The binder covers a surface with two characters: an exposed helix lined with acidic residues, and beside it a loop rich in prolines and greasy side chains. The target is mevalonate kinase from Carnobacteriaceae, possibly one domain of it. Every structure and outcome here is a model's prediction, so experiments might show something different.

Target sequence: MENTNAKGLSHGKIILMGEHAVVYGEPSIALPFPAVEVAVTIAPAEDATIIDCSYYSGIAAEMPEILQSLQTAINTALKSLNKENTPLAIQISSTIPPERGMGSSAAVSVAVTRAIYNYFNEELDYDRLLELVDVSEKVAHGNPSGLDAVTTSGDSPVFFRKGHPFVPFDLRLDGYLIVGDTGITGQTKAAVGSIAARLKTEKKVQTEKEIRLLGDLAEQAKQYLETNQPERLGTVMSQAHNLLAELGVSSDELNHLVGAAKQAGALGAKLTGGGRGGCMIALAASEQEAQTISQALQDAGAVKTWITYLNQAVTV

Starting binder sequence: MSEELKALLEELESLAEMIEAQREYIKKYPENSLQRKIMEKLLRYFERKYRRVLREFDEVYRREYS

On the target, the helix offers Y126, D127, L130, E131, D134 and K138, while the loop runs from K162 to F169. The binder is a minibinder of 66 residues that meets this surface with two helices. Its helix 1 lies mostly along the loop, where M18, A21 and Y25 make contact. Its helix 2 reaches both regions: M39 and L42 touch P168, while R44, Y45, R48, K49 and R52 face the target's acids. Each step below changes the running best, which at first is the starting binder.

Q: Step 1 makes the mutation R52P, late in the binder's helix 2. What does a proline do here?

A: The mutant is predicted to bind far worse, so the running best stays as it is. R52 forms salt bridges with the target's E131 and D134. With P52, the model no longer settles on a trustworthy placement, so no new contacts can be read. A likely reason is that proline disrupts helices, and it also brings no charge to meet the acids.

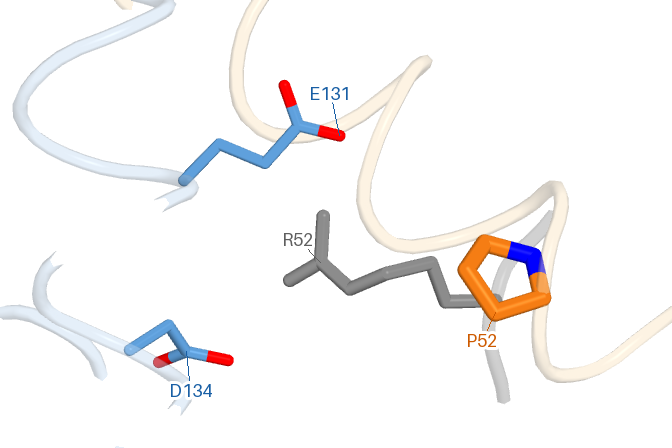
Close-up of R52P, with the old side chain in gray, the new one in orange and the target's E131 and D134 in blue. These views use one predicted model apiece and draw its polar contacts as dashes; only those that persist from model to model count as bonds in the text.

Q: Step 2 makes the mutation M39S, in the middle of helix 2. Can a small polar side chain stand in for a long greasy one?

A: Predicted binding is much weaker, and the mutation is dropped. M39 rests against the target's P168, but with S39 the modelled complex loses any reliable arrangement. Serine is probably too small and too polar to replace that greasy contact.

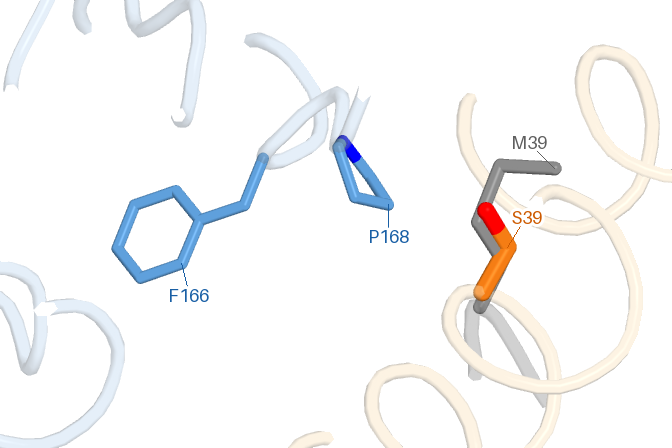
Close-up of M39S, with the target's F166 and P168 drawn.

Q: Step 3 makes the mutation Y25I, on helix 1. Does the tyrosine ring matter here?

A: By the score, the two are about level, and the running best is kept. Y25 packs against the target's P165 and V167, and I25 only grazes them. Nearby, the binder's Q35 swaps its hydrogen bond to the backbone of P168 for one to D170, and L42 lets go of P168. These contacts would suggest a loss, so they don't explain why the prediction holds steady.

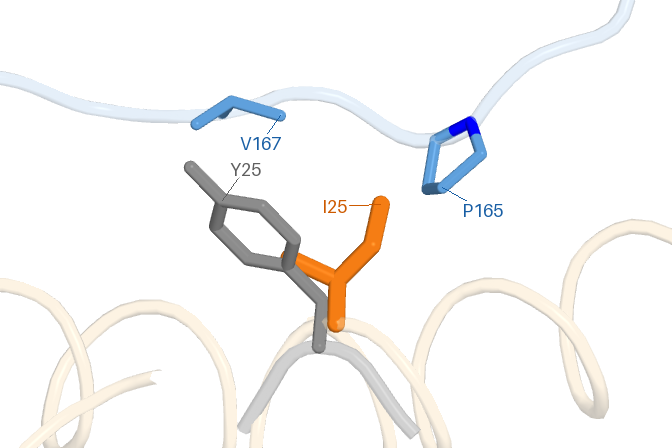
Close-up of Y25I, with the target's P165 and V167 drawn.

Q: Step 4 makes the mutation Y45W, on helix 2. Is one large aromatic as good as another?

A: The mutant is far inferior by the score, and Y45 remains. Y45 packs on the target's D127, L130, E131 and D134 and also hydrogen-bonds to D134. W45 keeps all that packing and adds G146, but the hydrogen bond is gone. The binder's L42 also loses P168, and R48 no longer packs on E131. Losing the polar link to D134 probably costs more than the extra bulk returns.

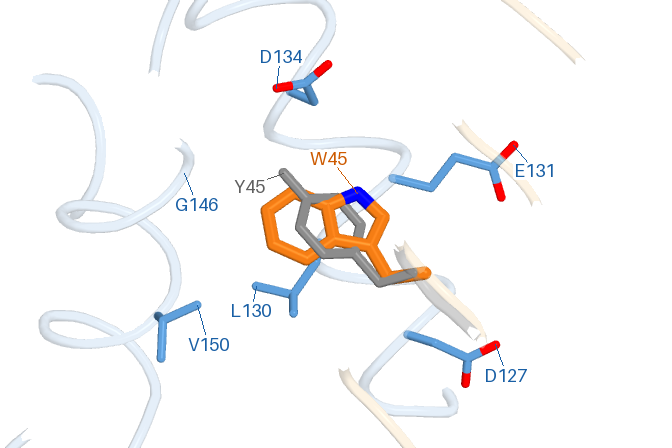
Close-up of Y45W, with the target's D127, L130, E131, D134, G146 and V150 drawn.

Q: Step 5 joins two mutations on helix 1, E11Q + Q22W. How does the pair fare?

A: The predicted effect is strongly negative, so neither mutation is carried forward. Residue 11 makes only slight contact with the target's N143, before and after. Q22 hydrogen-bonds to the backbone of F166, whereas W22 packs on P165 and F166 instead. Elsewhere, Q35 loses its hydrogen bond to the backbone of P168, and L42 loses its packing there. The lost hydrogen bonds may contribute, but the two mutations are not tested apart, so the blame can't be assigned.

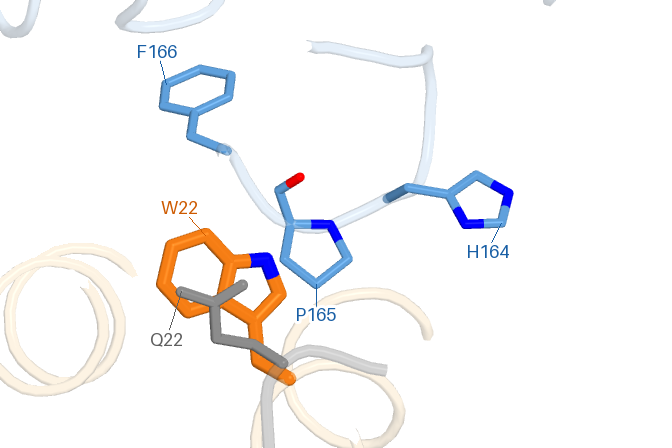
Close-up of Q22W, with the target's H164, P165 and F166 drawn.

Q: Step 6 makes the mutation K41A, on helix 2. What happens when a long charged side chain is cut short?

A: Predicted affinity barely moves, and K41 stays in the running best. Both K41 and A41 pack on the target's Y126. L42 loses V150 and R48 loses its packing on E131, yet the prediction doesn't suffer. K41 makes no salt bridge in this model, which may be why its charge is not missed.

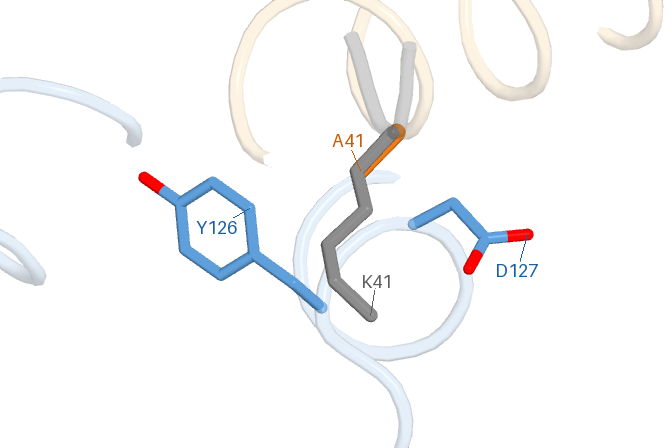
Close-up of K41A, with the target's Y126 and D127 drawn.

Q: Step 7 joins Q35A + E56Q, both on helix 2. What follows when each residue loses some of its polar reach?

A: The double mutant is predicted to bind worse, and the running best is unchanged. Q35 hydrogen-bonds to the backbone of P168, but A35 hardly reaches that residue. E56 forms a salt bridge with the target's K138, and the uncharged Q56 holds no lasting contact. Losing polar partners fits the weaker prediction, though the pair can't show which loss matters more.

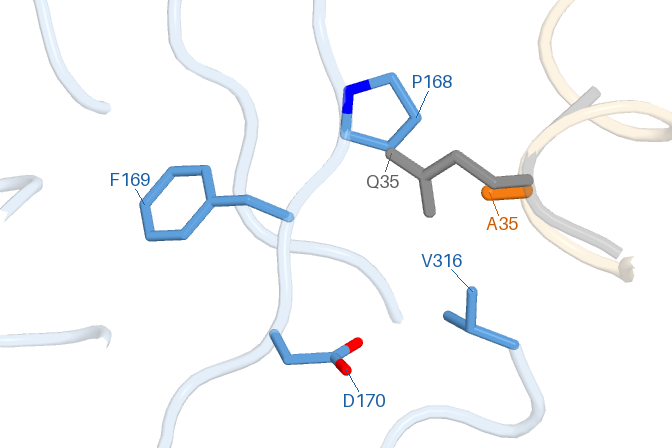
Close-up of Q35A, with the target's P168, F169, D170 and V316 drawn.

Q: Step 8 makes the mutation R48F, on helix 2 and facing the acidic helix. Can an aromatic ring replace a positive charge?

A: Predicted binding is stronger, and F48 joins the running best. R48 makes salt bridges with D127 and E131 and packs on E131; F48 keeps only the packing. Several neighbours also lose contacts: M39 with P168, Y45 with D127, and K49 its salt bridge with D134. R52 now sits near the target's K138, a like charge. On paper this is mostly loss, so the contacts don't account for the gain.

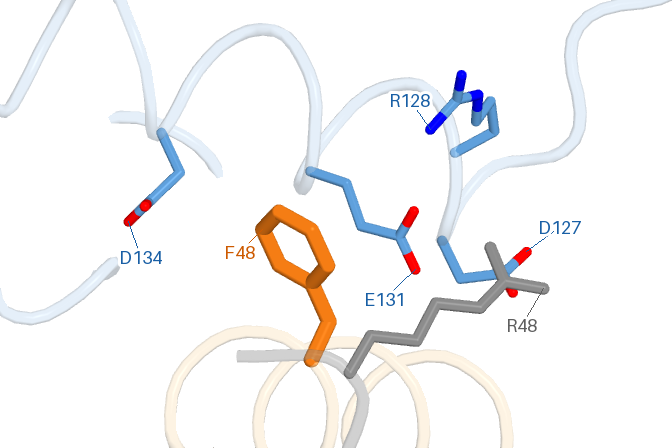
Close-up of R48F, with the target's D127, R128, E131 and D134 drawn.

Q: Step 9 works from the F48 binder and joins K41M + Y45N on helix 2. How does this pair do?

A: It is predicted to bind far worse, so both residues revert. K41 packs on Y126, while Y45 packs on L130, E131 and D134 and hydrogen-bonds to D134. With M41 and N45, the model finds no dependable arrangement. Asparagine lacks tyrosine's large ring, which may matter, but the step doesn't separate the two mutations.

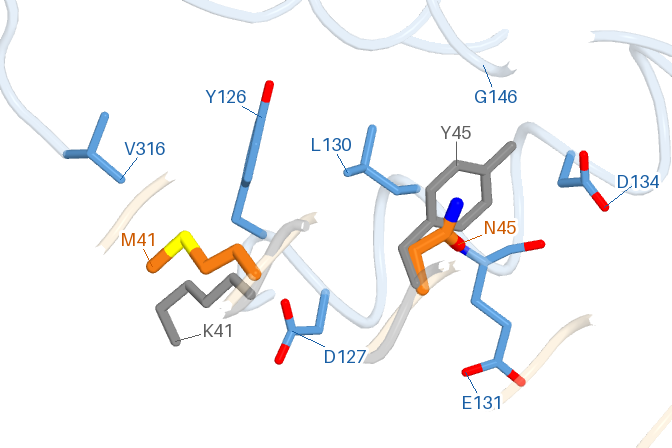
Close-up of Y45N and K41M, with the target's Y126, D127, L130, E131, D134, G146 and V316 drawn.

Q: Step 10 makes the mutation R44E, on helix 2. What does reversing the charge do?

A: Predicted affinity falls sharply, and R44 is retained. R44 packs on the target's D127 and forms a salt bridge with it. E44 still touches D127, but now as one negative charge against another. K41 swings into a salt bridge with D127 and M39 regains P168, while M18 loses F160. Repulsion between like charges is the likely cause, and the new contacts don't make up for it.

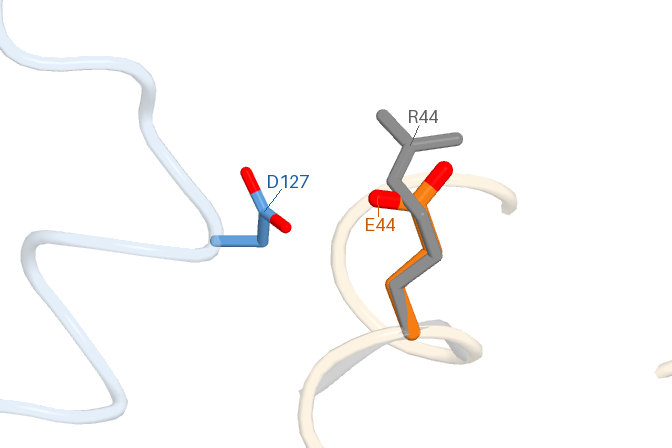
Close-up of R44E, with the target's D127 drawn.

Q: Step 11 makes the mutation Y25L, returning to helix 1. How does leucine compare with tyrosine?

A: It is inferior by the score, and Y25 stays. Y25 packs on P165 and V167, while L25 keeps only P165. Q22 gives up its hydrogen bond to the backbone of F166, and E17 and M18 lose G163 and F160 in turn. Q35 gains a hydrogen bond to D170, and I38 gains P168. The smaller contact at position 25 may play a part, but I25 held level in an earlier running best, so size alone is not a full answer.

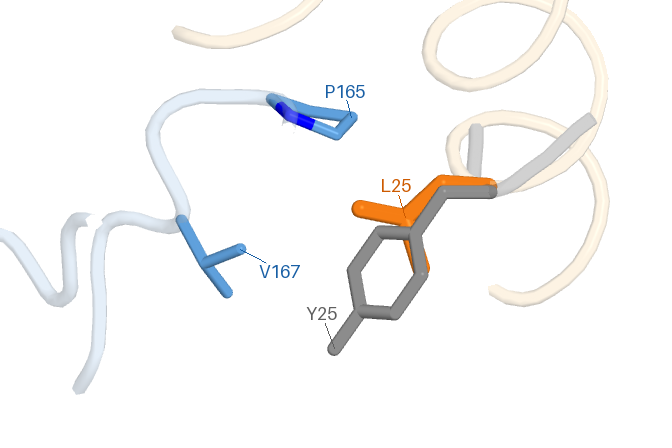
Close-up of Y25L, with the target's P165 and V167 drawn.

Q: Step 12 makes the mutation F48I, trading an aromatic ring for a branched greasy chain. Does greasiness alone suffice at position 48?

A: The predicted effect is strongly negative, and F48 is kept. Both side chains pack on E131. I48 even comes with added contacts elsewhere: S14 with K162, and I38 and M39 with P168. R52 also moves away from K138. Since the contacts look no poorer, the missing aromatic ring is the most plausible reason.

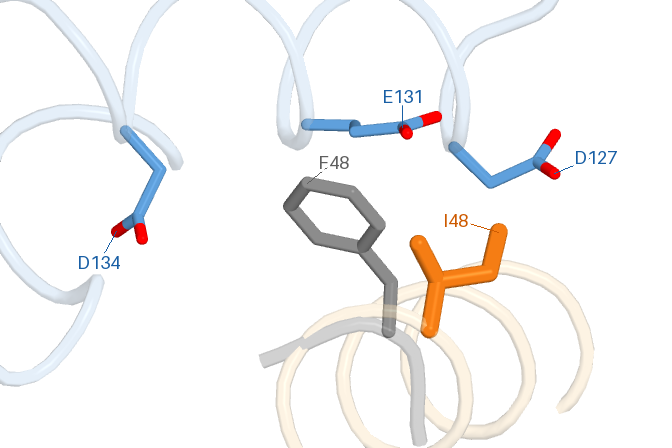
Close-up of F48I, with the target's D127, E131 and D134 drawn.

Q: Step 13 joins E11Q on helix 1 with R52W on helix 2. What does this combination do?

A: Predicted binding is weaker, and neither mutation is taken up. E11 packs on the target's N143 and hydrogen-bonds to it; Q11 only packs. R52 has a salt bridge with D134, though it lies near the like-charged K138. W52 packs on V135 and K138 instead, and K49 picks up a salt bridge with D134. The loss of R52's charge pairing may weigh here, but E11Q could share the blame.

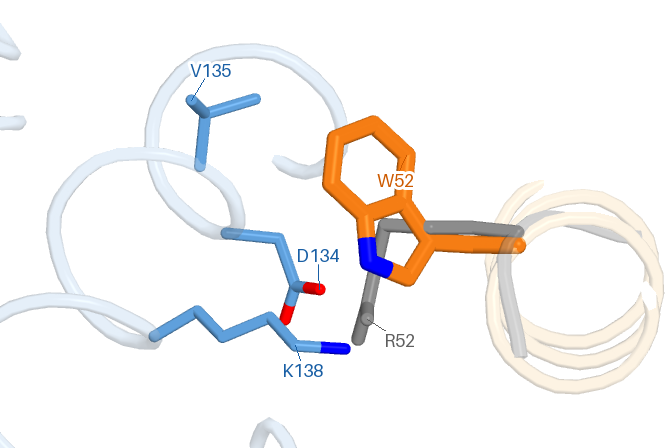
Close-up of R52W, with the target's D134, V135 and K138 drawn.

Q: Step 14 makes the mutation R44K, which keeps the positive charge. Is lysine an adequate substitute?

A: The score finds no real difference, so R44 remains by default. K44 packs on D127 without the salt bridge that R44 makes, while the binder's K41 moves in to pair with D127. A positive charge therefore still meets that acid, which probably explains the even result.

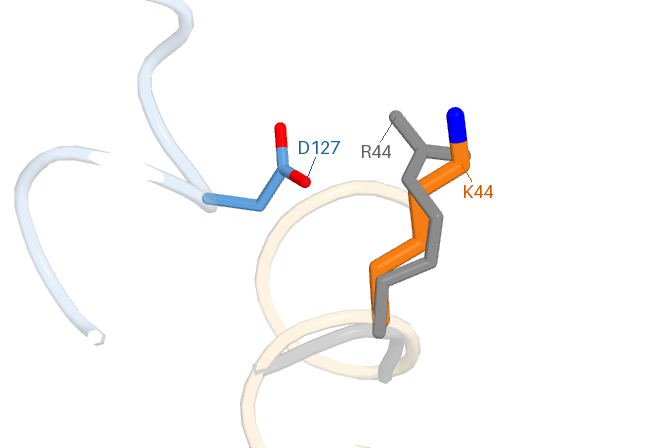
Close-up of R44K, with the target's D127 drawn.

Q: Step 15 joins E17R on helix 1 with F48W on helix 2. What do a charge reversal and a larger ring do together?

A: The pair is predicted to bind better, and both mutations enter the running best. Residue 17 packs on G163 before and after. F48 packs on E131, while W48 reaches both E131 and D134, and K49 gains a salt bridge with D134. The broader aromatic contact is a reasonable explanation, but R17 may contribute too, as the two are never tried separately.

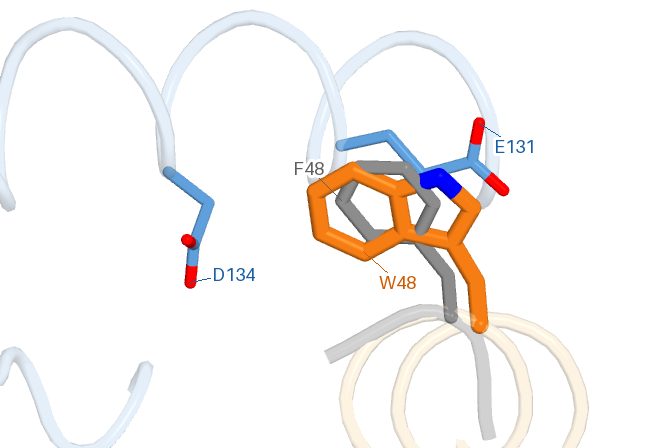
Close-up of F48W, with the target's E131 and D134 drawn.

That last binder is the overall best, and its predicted binding is far stronger than the starting design's. It differs from the start at two positions, E17R and R48W.

Final binder sequence: MSEELKALLEELESLARMIEAQREYIKKYPENSLQRKIMEKLLRYFEWKYRRVLREFDEVYRREYS

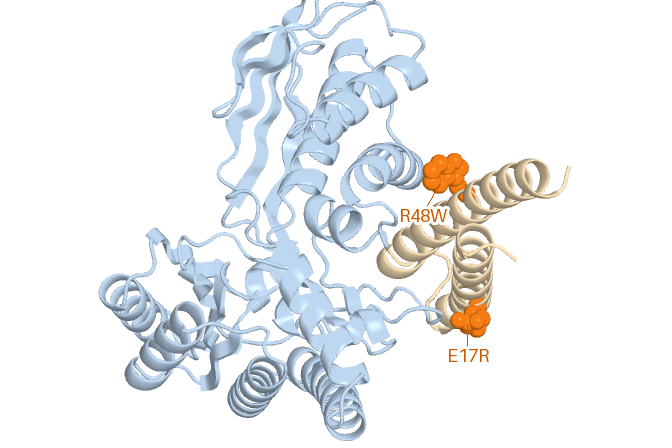
The whole final complex, with the target in pale blue, the binder in pale orange and the side chains that differ from the start as orange spheres.

What does this target want from a binder? Against its acidic helix, the predictions favor a mix of positive charge and aromatic rings. Position 44 should be positive: arginine and lysine score alike beside D127, and glutamate does badly. Position 45 favors tyrosine, which combines packing with a hydrogen bond to D134; tryptophan alone loses heavily, and asparagine fails in a pair. Position 48 favors an aromatic side chain: phenylalanine beats arginine, isoleucine falls far behind, and tryptophan does better still, though alongside E17R. Position 52 is best left as arginine. Proline is ruinous there, while tryptophan was tried only together with E11Q.

Against the proline-rich loop, the predictions favor a greasy side chain at position 39, where serine fails. Position 25 is less clear: tyrosine is a safe choice, isoleucine matches it and leucine falls short. Q22 and Q35 both hydrogen-bond to the loop's backbone and seem worth keeping, although each was changed only as part of a pair. Position 41 tolerates alanine, so it looks like a freer site. Above all, the predictions advise against proline within helix 2, negative charge facing D127, and trading away polar contacts just to gain bulk.